# Interface mutations in a minibinder against a YdhG-like protein

The starting design is an 81-residue helical minibinder directed at a YdhG-like domain-containing protein from Microbacteriaceae. All structures and binding outcomes are computed, and none are measured.

Target sequence: MAHEVSDYLETLTEPTRGRIAALYDEVRRLAPEATEGVSYGMPSLLYRGKGLFSVMSTKKHIGVYPHGNLGELATDVTEAGLGSTTGAIHLREGDMLPPELLARFVERRIAQIDEAR

Starting design: SENYFSEEEYREVMFALADAGDEDNYEEDKKELKLSGITKSQAKLVSKISDAEKKEIRKKSKSNEEFFAALKKRLEEIAAQ

Folding the sequences together gives this model.
Amino acid sequence: MAHEVSDYLETLTEPTRGRIAALYDEVRRLAPEATEGVSYGMPSLLYRGKGLFSVMSTKKHIGVYPHGNLGELATDVTEAGLGSTTGAIHLREGDMLPPELLARFVERRIAQIDEAR
Amino acid sequence: SENYFSEEEYREVMFALADAGDEDNYEEDKKELKLSGITKSQAKLVSKISDAEKKEIRKKSKSNEEFFAALKKRLEEIAAQ
Repeated sequence: MAHEVSDYLETLTEPTRGRIAALYDEVRRLAPEATEGVSYGMPSLLYRGKGLFSVMSTKKHIGVYPHGNLGELATDVTEAGLGSTTGAIHLREGDMLPPELLARFVERRIAQIDEAR
Repeated sequence: SENYFSEEEYREVMFALADAGDEDNYEEDKKELKLSGITKSQAKLVSKISDAEKKEIRKKSKSNEEFFAALKKRLEEIAAQ
């Protein structure tokens, strides 16, 4: 059994653990077939063996990695007041990823993975 | 030294490679980036290379070593502008 996300969460302290766990819980709701594993050296949820969603704490922020790059959704991330890179969303203290935007990233990544088949 | 990336910095480079990178090759690409001599300041410029150009560099490269050498050359050109 793969436990990479669960094991990672156990290494964290509150409130960081709860913030990250909530993101993974929401993605599991949206993609119940997702499994735990590794992608890009990170604990991750996988869809059909590909990186679906990864979240890790860093020194400066929580890094959210929806995979497949932010693309057209990068503007929505900026409009939500969040920092980002090509492949990552940055959540600092007090930042929240709107649930509807998270859902759009998850649905988009699933479609990307399914269409690449 | 200047070529030691933190794990976070490493991921940012790999994500900036977009479709030119591959999660199945992550550990190999990470190794070759370390050997390439690309600096942290150069690595920050990877996102300035278009996705189409990154894919062409990868397609023309016969190895990961060649890919990162070509990438470095392109980054040096961008840094000189």

Binder helix 1 supplies much of the interface. F15 lies against target Y40, Y65, H67 and G87, while E8, R11 and E12 make hydrogen bonds nearby. M14, loop residue E23 and Y26 of helix 2 gather around target Y40, and D24 forms a salt bridge with target K50. Each step mutates the current lead, meaning the best design so far. Residues belong to the binder unless assigned to the target.

## Helix 1 and the adjoining loop

Step 1 combines F15S and A18G. Against the target, this variant is predicted to perform better than the starting design, and it becomes the current lead. The binder shifts, and S15 trades some of the phenyl ring's packing for hydrogen bonds to the backbone of target H67, G68 and G87. In the loop, A18 only grazes target N69, whereas G18 bonds through its backbone to target Y40. The D24 salt bridge is lost. Smaller residues may let the backbones approach more closely, although neither mutation is tested alone.

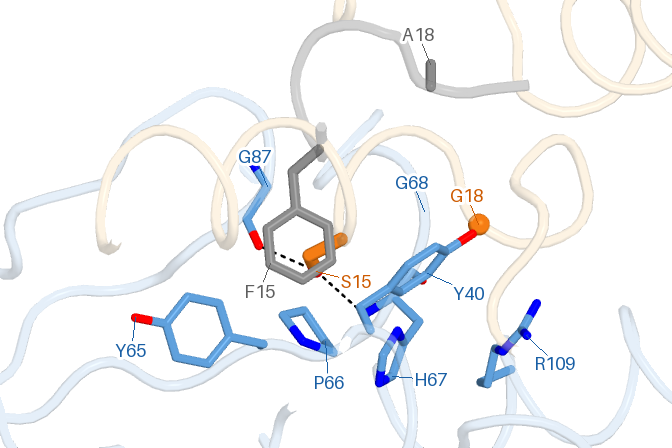
F15S and A18G near target Y40, Y65, H67, G68 and G87, with old side chains in gray, new ones in orange and target residues in blue. The close-ups each come from a single predicted structure, whose polar contacts are dashed; the text follows the consensus of the predictions, so the two can differ.

Step 2 introduces A16Y and D22V. When these are modeled, the complex is strongly destabilized. In the current lead, A16 of helix 1 rests against target T86, and loop residue D22 brushes target Y40. The variant cannot be placed reliably. Tyrosine may be too large for the space at position 16, but D22V could also contribute.

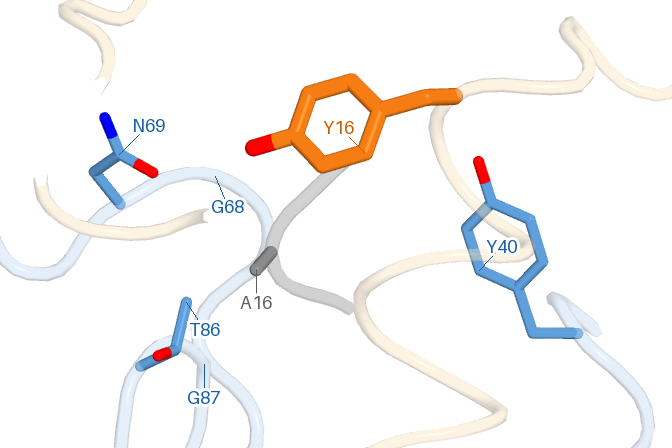
A16Y, overlaid on the current lead's pose, near target G68, N69, T86 and G87.

## Contacts from helix 4 and the loop

Step 3 makes K54R. Owing to this mutation, the predicted complex weakens greatly. K54 in helix 4 donates a hydrogen bond to target N69, and no dependable binding mode emerges with arginine. Because the charge is conserved, the reach or shape of lysine probably matters.

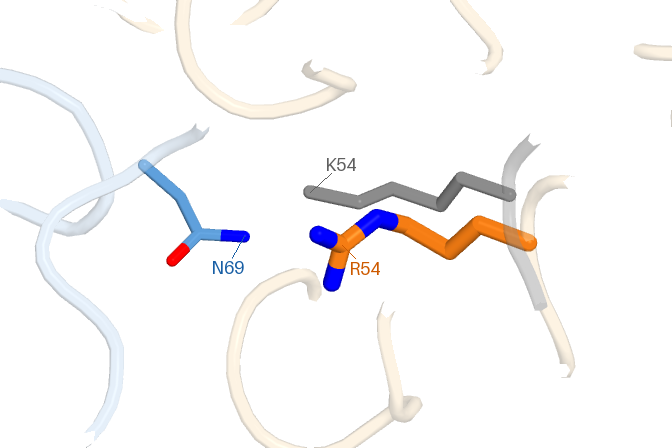
K54R beside target N69.

Step 4 makes D24N. Given this change, the variant is expected to surpass the current lead in binding, and it is carried forward. Loop residue D24 has had no stable target contact since step 1, and N24 only skims target V38. Removing an unpaired charge near a nonpolar side chain may help, but so slight a contact does not explain the gain.

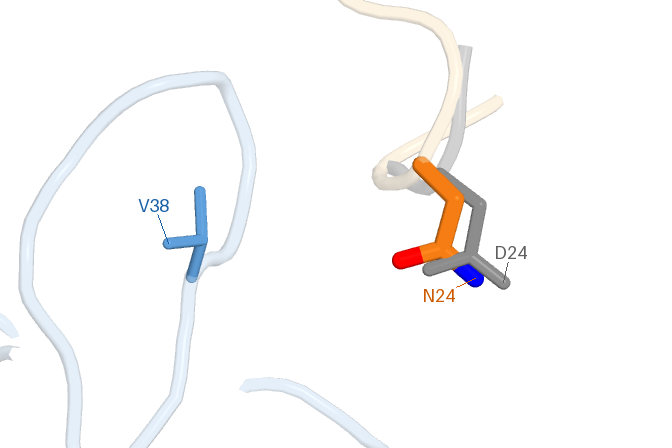
D24N beside target V38.

## The surfaces facing target T86, Y40 and N69

Step 5 pairs A16N with A43I. Should these be adopted, the target is predicted to be held far more weakly. A16 sits against target T86, which A43 of helix 3 also touches lightly, and the variant has no well-defined pose. Both replacements add bulk, so crowding is plausible, as in step 2, though their effects cannot be separated.

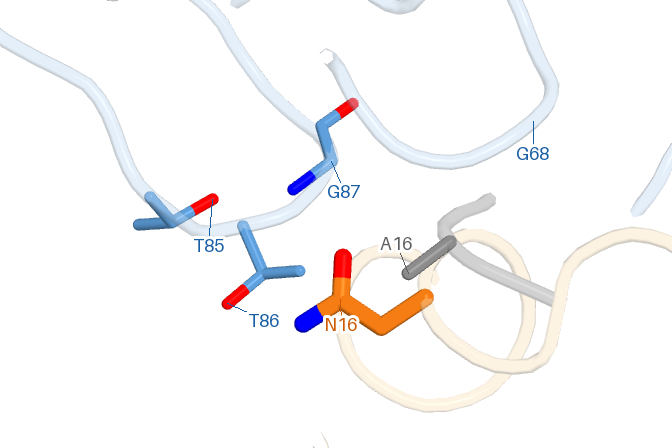
A16N near target G68, T85, T86 and G87.

Step 6 combines G18K and D22E. Against the target, this variant is predicted to perform far worse than the current lead. G18 makes a backbone hydrogen bond to target Y40, while D22 contributes little direct contact. The variant's placement is uncertain. Lysine may obstruct a close approach or a loop conformation that glycine permits, although the longer acid at position 22 could share the blame.

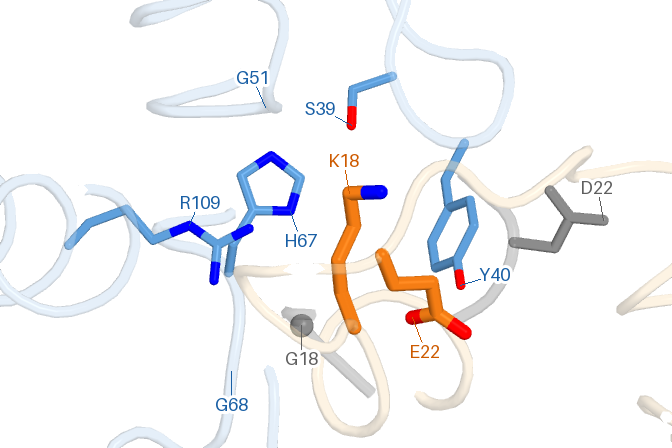
G18K and D22E near target S39, Y40, H67 and R109.

Step 7 introduces R11F and A43Q. When the pair is modeled, the complex is severely destabilized. R11 in helix 1 lies along target M42 and M56, and A43 borders target T86. No trustworthy pose remains. A rigid ring may substitute poorly for the flexible, charged arginine, or glutamine may crowd target T86.

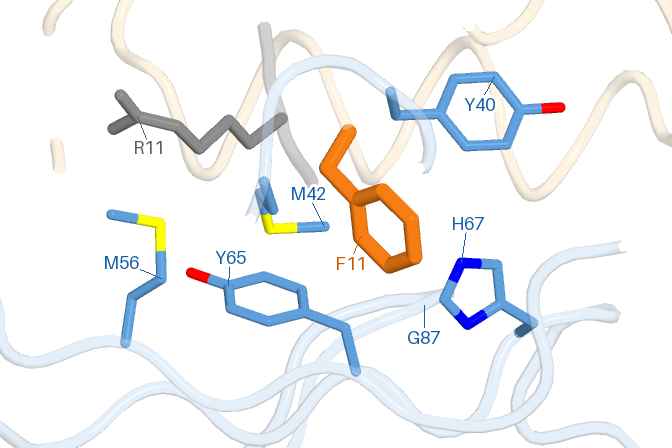
R11F near target Y40, M42, M56 and Y65.

Step 8 combines L17D and D51Y. Owing to these mutations, the computed complex weakens sharply. L17 in helix 1 scarcely reaches target Y40, whereas D51 in helix 4 hydrogen-bonds to target Q112 and the backbone of target N69. The variant does not dock convincingly. Tyrosine probably cannot reproduce these short polar links, and a charge at position 17 may disturb the binder's own packing.

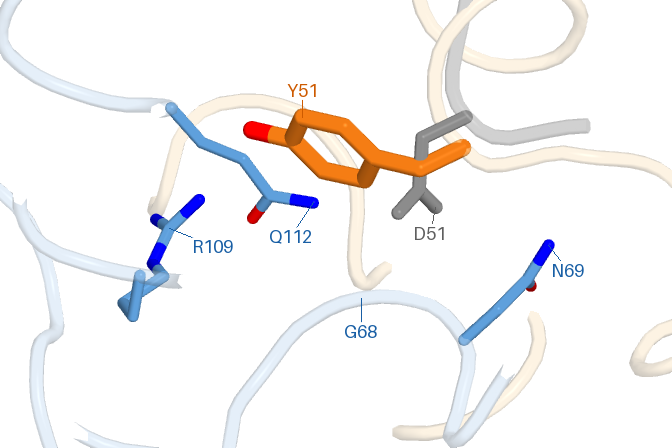
D51Y, overlaid on the current lead's pose, near target N69, R109 and Q112.

Step 9 makes Y26M. Given this mutation, the variant is expected to fall far short of the current lead in binding. Y26 in helix 2 covers target Y40 and G41, and the methionine variant yields no reliable arrangement. A broad aromatic ring appears to suit this target loop better than a flexible nonpolar chain.

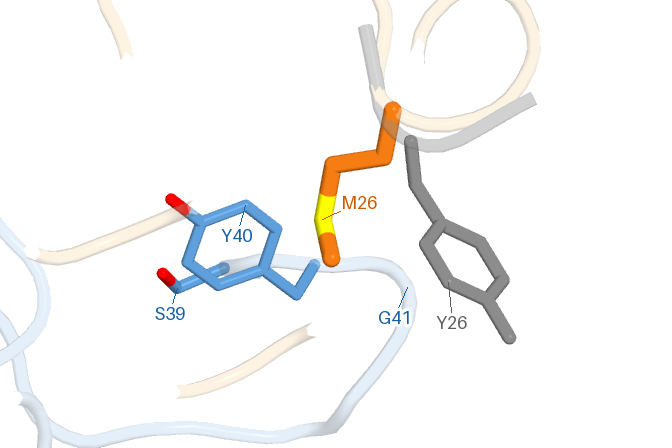
Y26M, overlaid on the current lead's pose, near target S39, Y40 and G41.

## Polar positions across the interface

Step 10 pairs E8T with N24M. Should both be adopted, the target is expected to be held much more weakly. E8 in helix 1 meets target T58 and hydrogen-bonds to target H61, while N24 lies at the edge of target V38. The variant's binding mode is unresolved. Threonine may be too short to reach the histidine, but this step cannot assign the loss to either mutation.

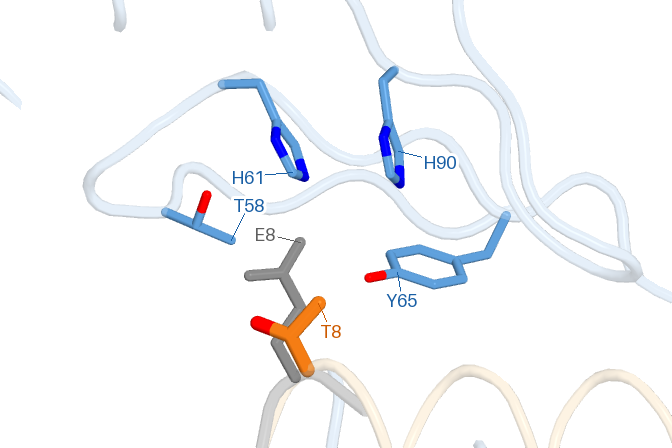
E8T near target T58, H61, Y65 and H90.

Step 11 makes E12F. Against the target, the variant is predicted to perform much worse than the current lead. E12 in helix 1 hydrogen-bonds to target T85 and H90 and contacts target A88. Phenylalanine cannot form those side-chain bonds, which may explain why the variant finds no clear pose.

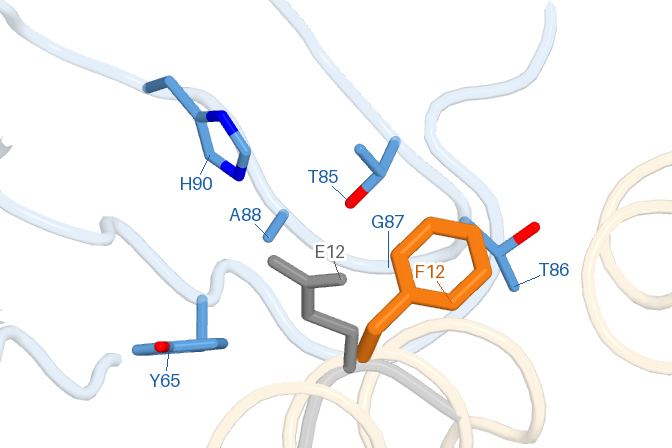
E12F, overlaid on the current lead's pose, near target T85, A88 and H90.

Step 12 introduces D19E and E23I. When these loop mutations are modeled, the complex is greatly destabilized. D19 forms salt bridges with target K50 and R109, and E19 keeps only the latter. I23 still lies against target Y40 but loses the glutamate's contact with target K50 and its hydrogen bonds to target S39, Y40 and G51. Both changes thin the polar network, the likely cause of the decline.

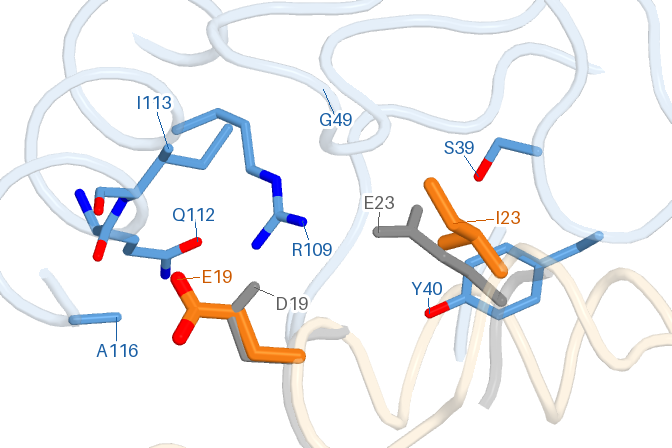
E23I and D19E near target S39, Y40 and R109.

Step 13 makes K54G. Owing to this truncation, the predicted complex becomes far weaker. The lysine's hydrogen bond to target N69 disappears, as do those from S47 and D51 to the same residue and from G21 to target Y40. New contacts between A16 and target N69 evidently do not compensate. Together with K54R, this suggests that lysine specifically supports the surrounding network.

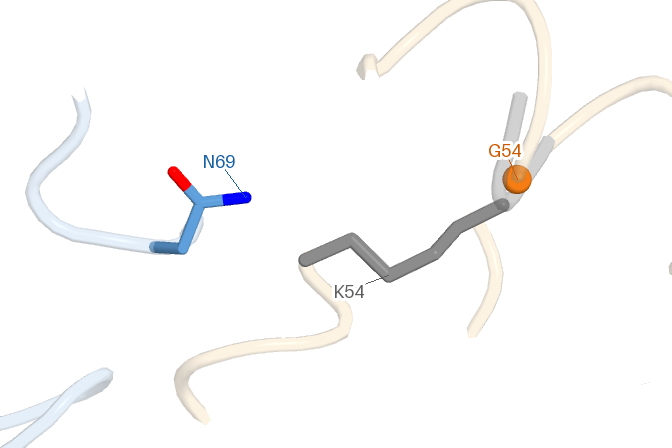
K54G beside target N69.

## The region around target V38 and Y40

Step 14 makes N24M alone. Given this mutation, the variant is expected to bind far less well than the current lead. N24 has only marginal contact with target V38, yet methionine leaves the binder without a credible pose. The contacts do not explain this, although the loop may need a short polar residue. Since N24M suffices for a large loss, the effect of E8T in step 10 remains unknown.

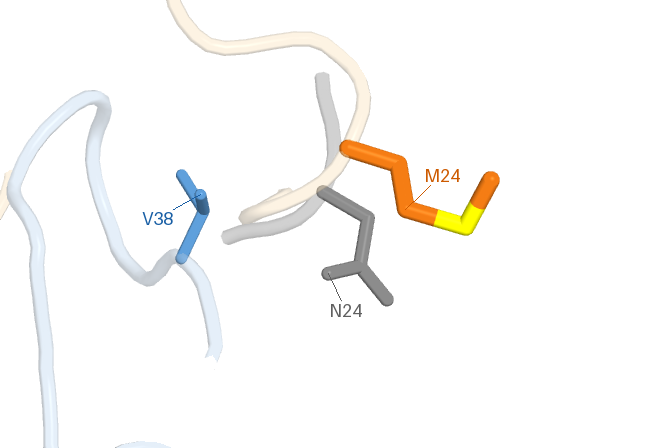
N24M beside target V38.

Step 15 pairs M14R with G21W. Should these be adopted, the target is predicted to be held more weakly. R14 in helix 1 retains the methionine's packing against target Y40, but W21 loses the glycine's backbone bond to that residue. E23 also loses its bonds to target Y40 and G51 and its contact with target K50. This pattern suggests that tryptophan distorts the loop, without excluding a cost from arginine.

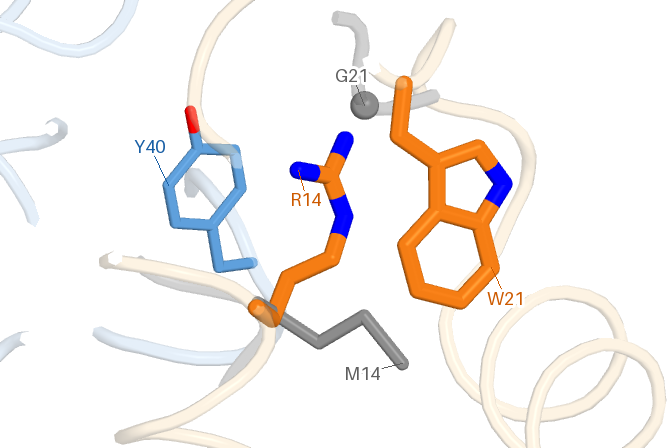
M14R and G21W beside target Y40.

Step 16 combines M14L and K62G. Against the target, this variant is predicted to perform far better than the current lead, which it replaces. L14 keeps the contact with target Y40, and loop position 62 has no stable target contact before or after. S15 now meets target Y40, giving up its packing against target Y65 and its bonds to target H67 and G87. Leucine may fit more snugly, or glycine may relax its loop, but the contacts do not account for the size of the gain or show which mutation causes it.

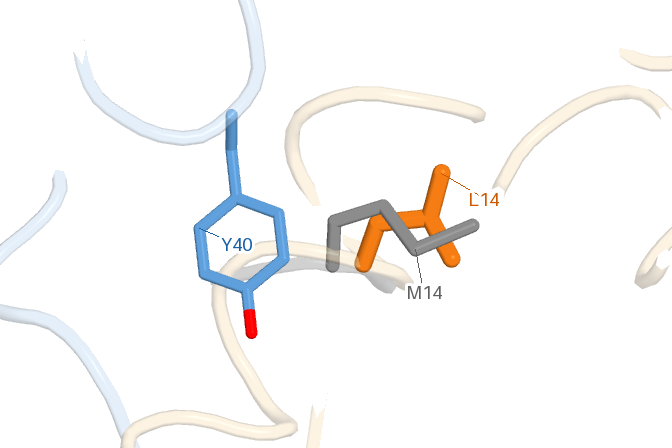
M14L beside target Y40.

## The assembled interface

The best design is the step 16 variant, which carries M14L, F15S, A18G, D24N and K62G. It ranks far above the starting design in predicted binding, and its interface is modeled with confidence.

Final design: SENYFSEEEYREVLSALGDAGDENNYEEDKKELKLSGITKSQAKLVSKISDAEKKEIRKKSGSNEEFFAALKKRLEEIAAQ

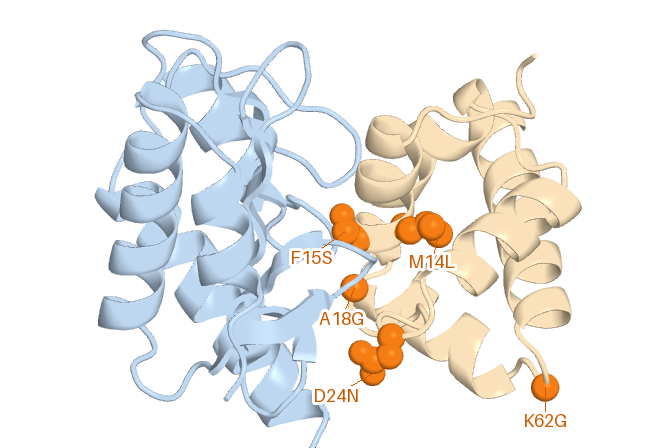
The final complex, with the target in pale blue, the binder in pale orange and side chains that differ from the start as orange spheres.

The predictions favor a binder that surrounds target Y40 with a nonpolar residue at position 14, a small one at 15, an aromatic ring at 26 and backbone hydrogen bonds from G18, G21 and E23. They also favor closely matched polar groups: E12 at target H90, D19 between target K50 and R109, E23 at target S39, and S47, D51 and K54 around target N69. At position 24, asparagine ranks above aspartate and far above methionine.

The predictions disfavor replacing E12 or Y26 with a nonpolar residue of different shape, and exchanging K54 even for arginine. Added bulk at positions 16, 18, 21 and 43 also appears best avoided, although that evidence comes only from paired mutations.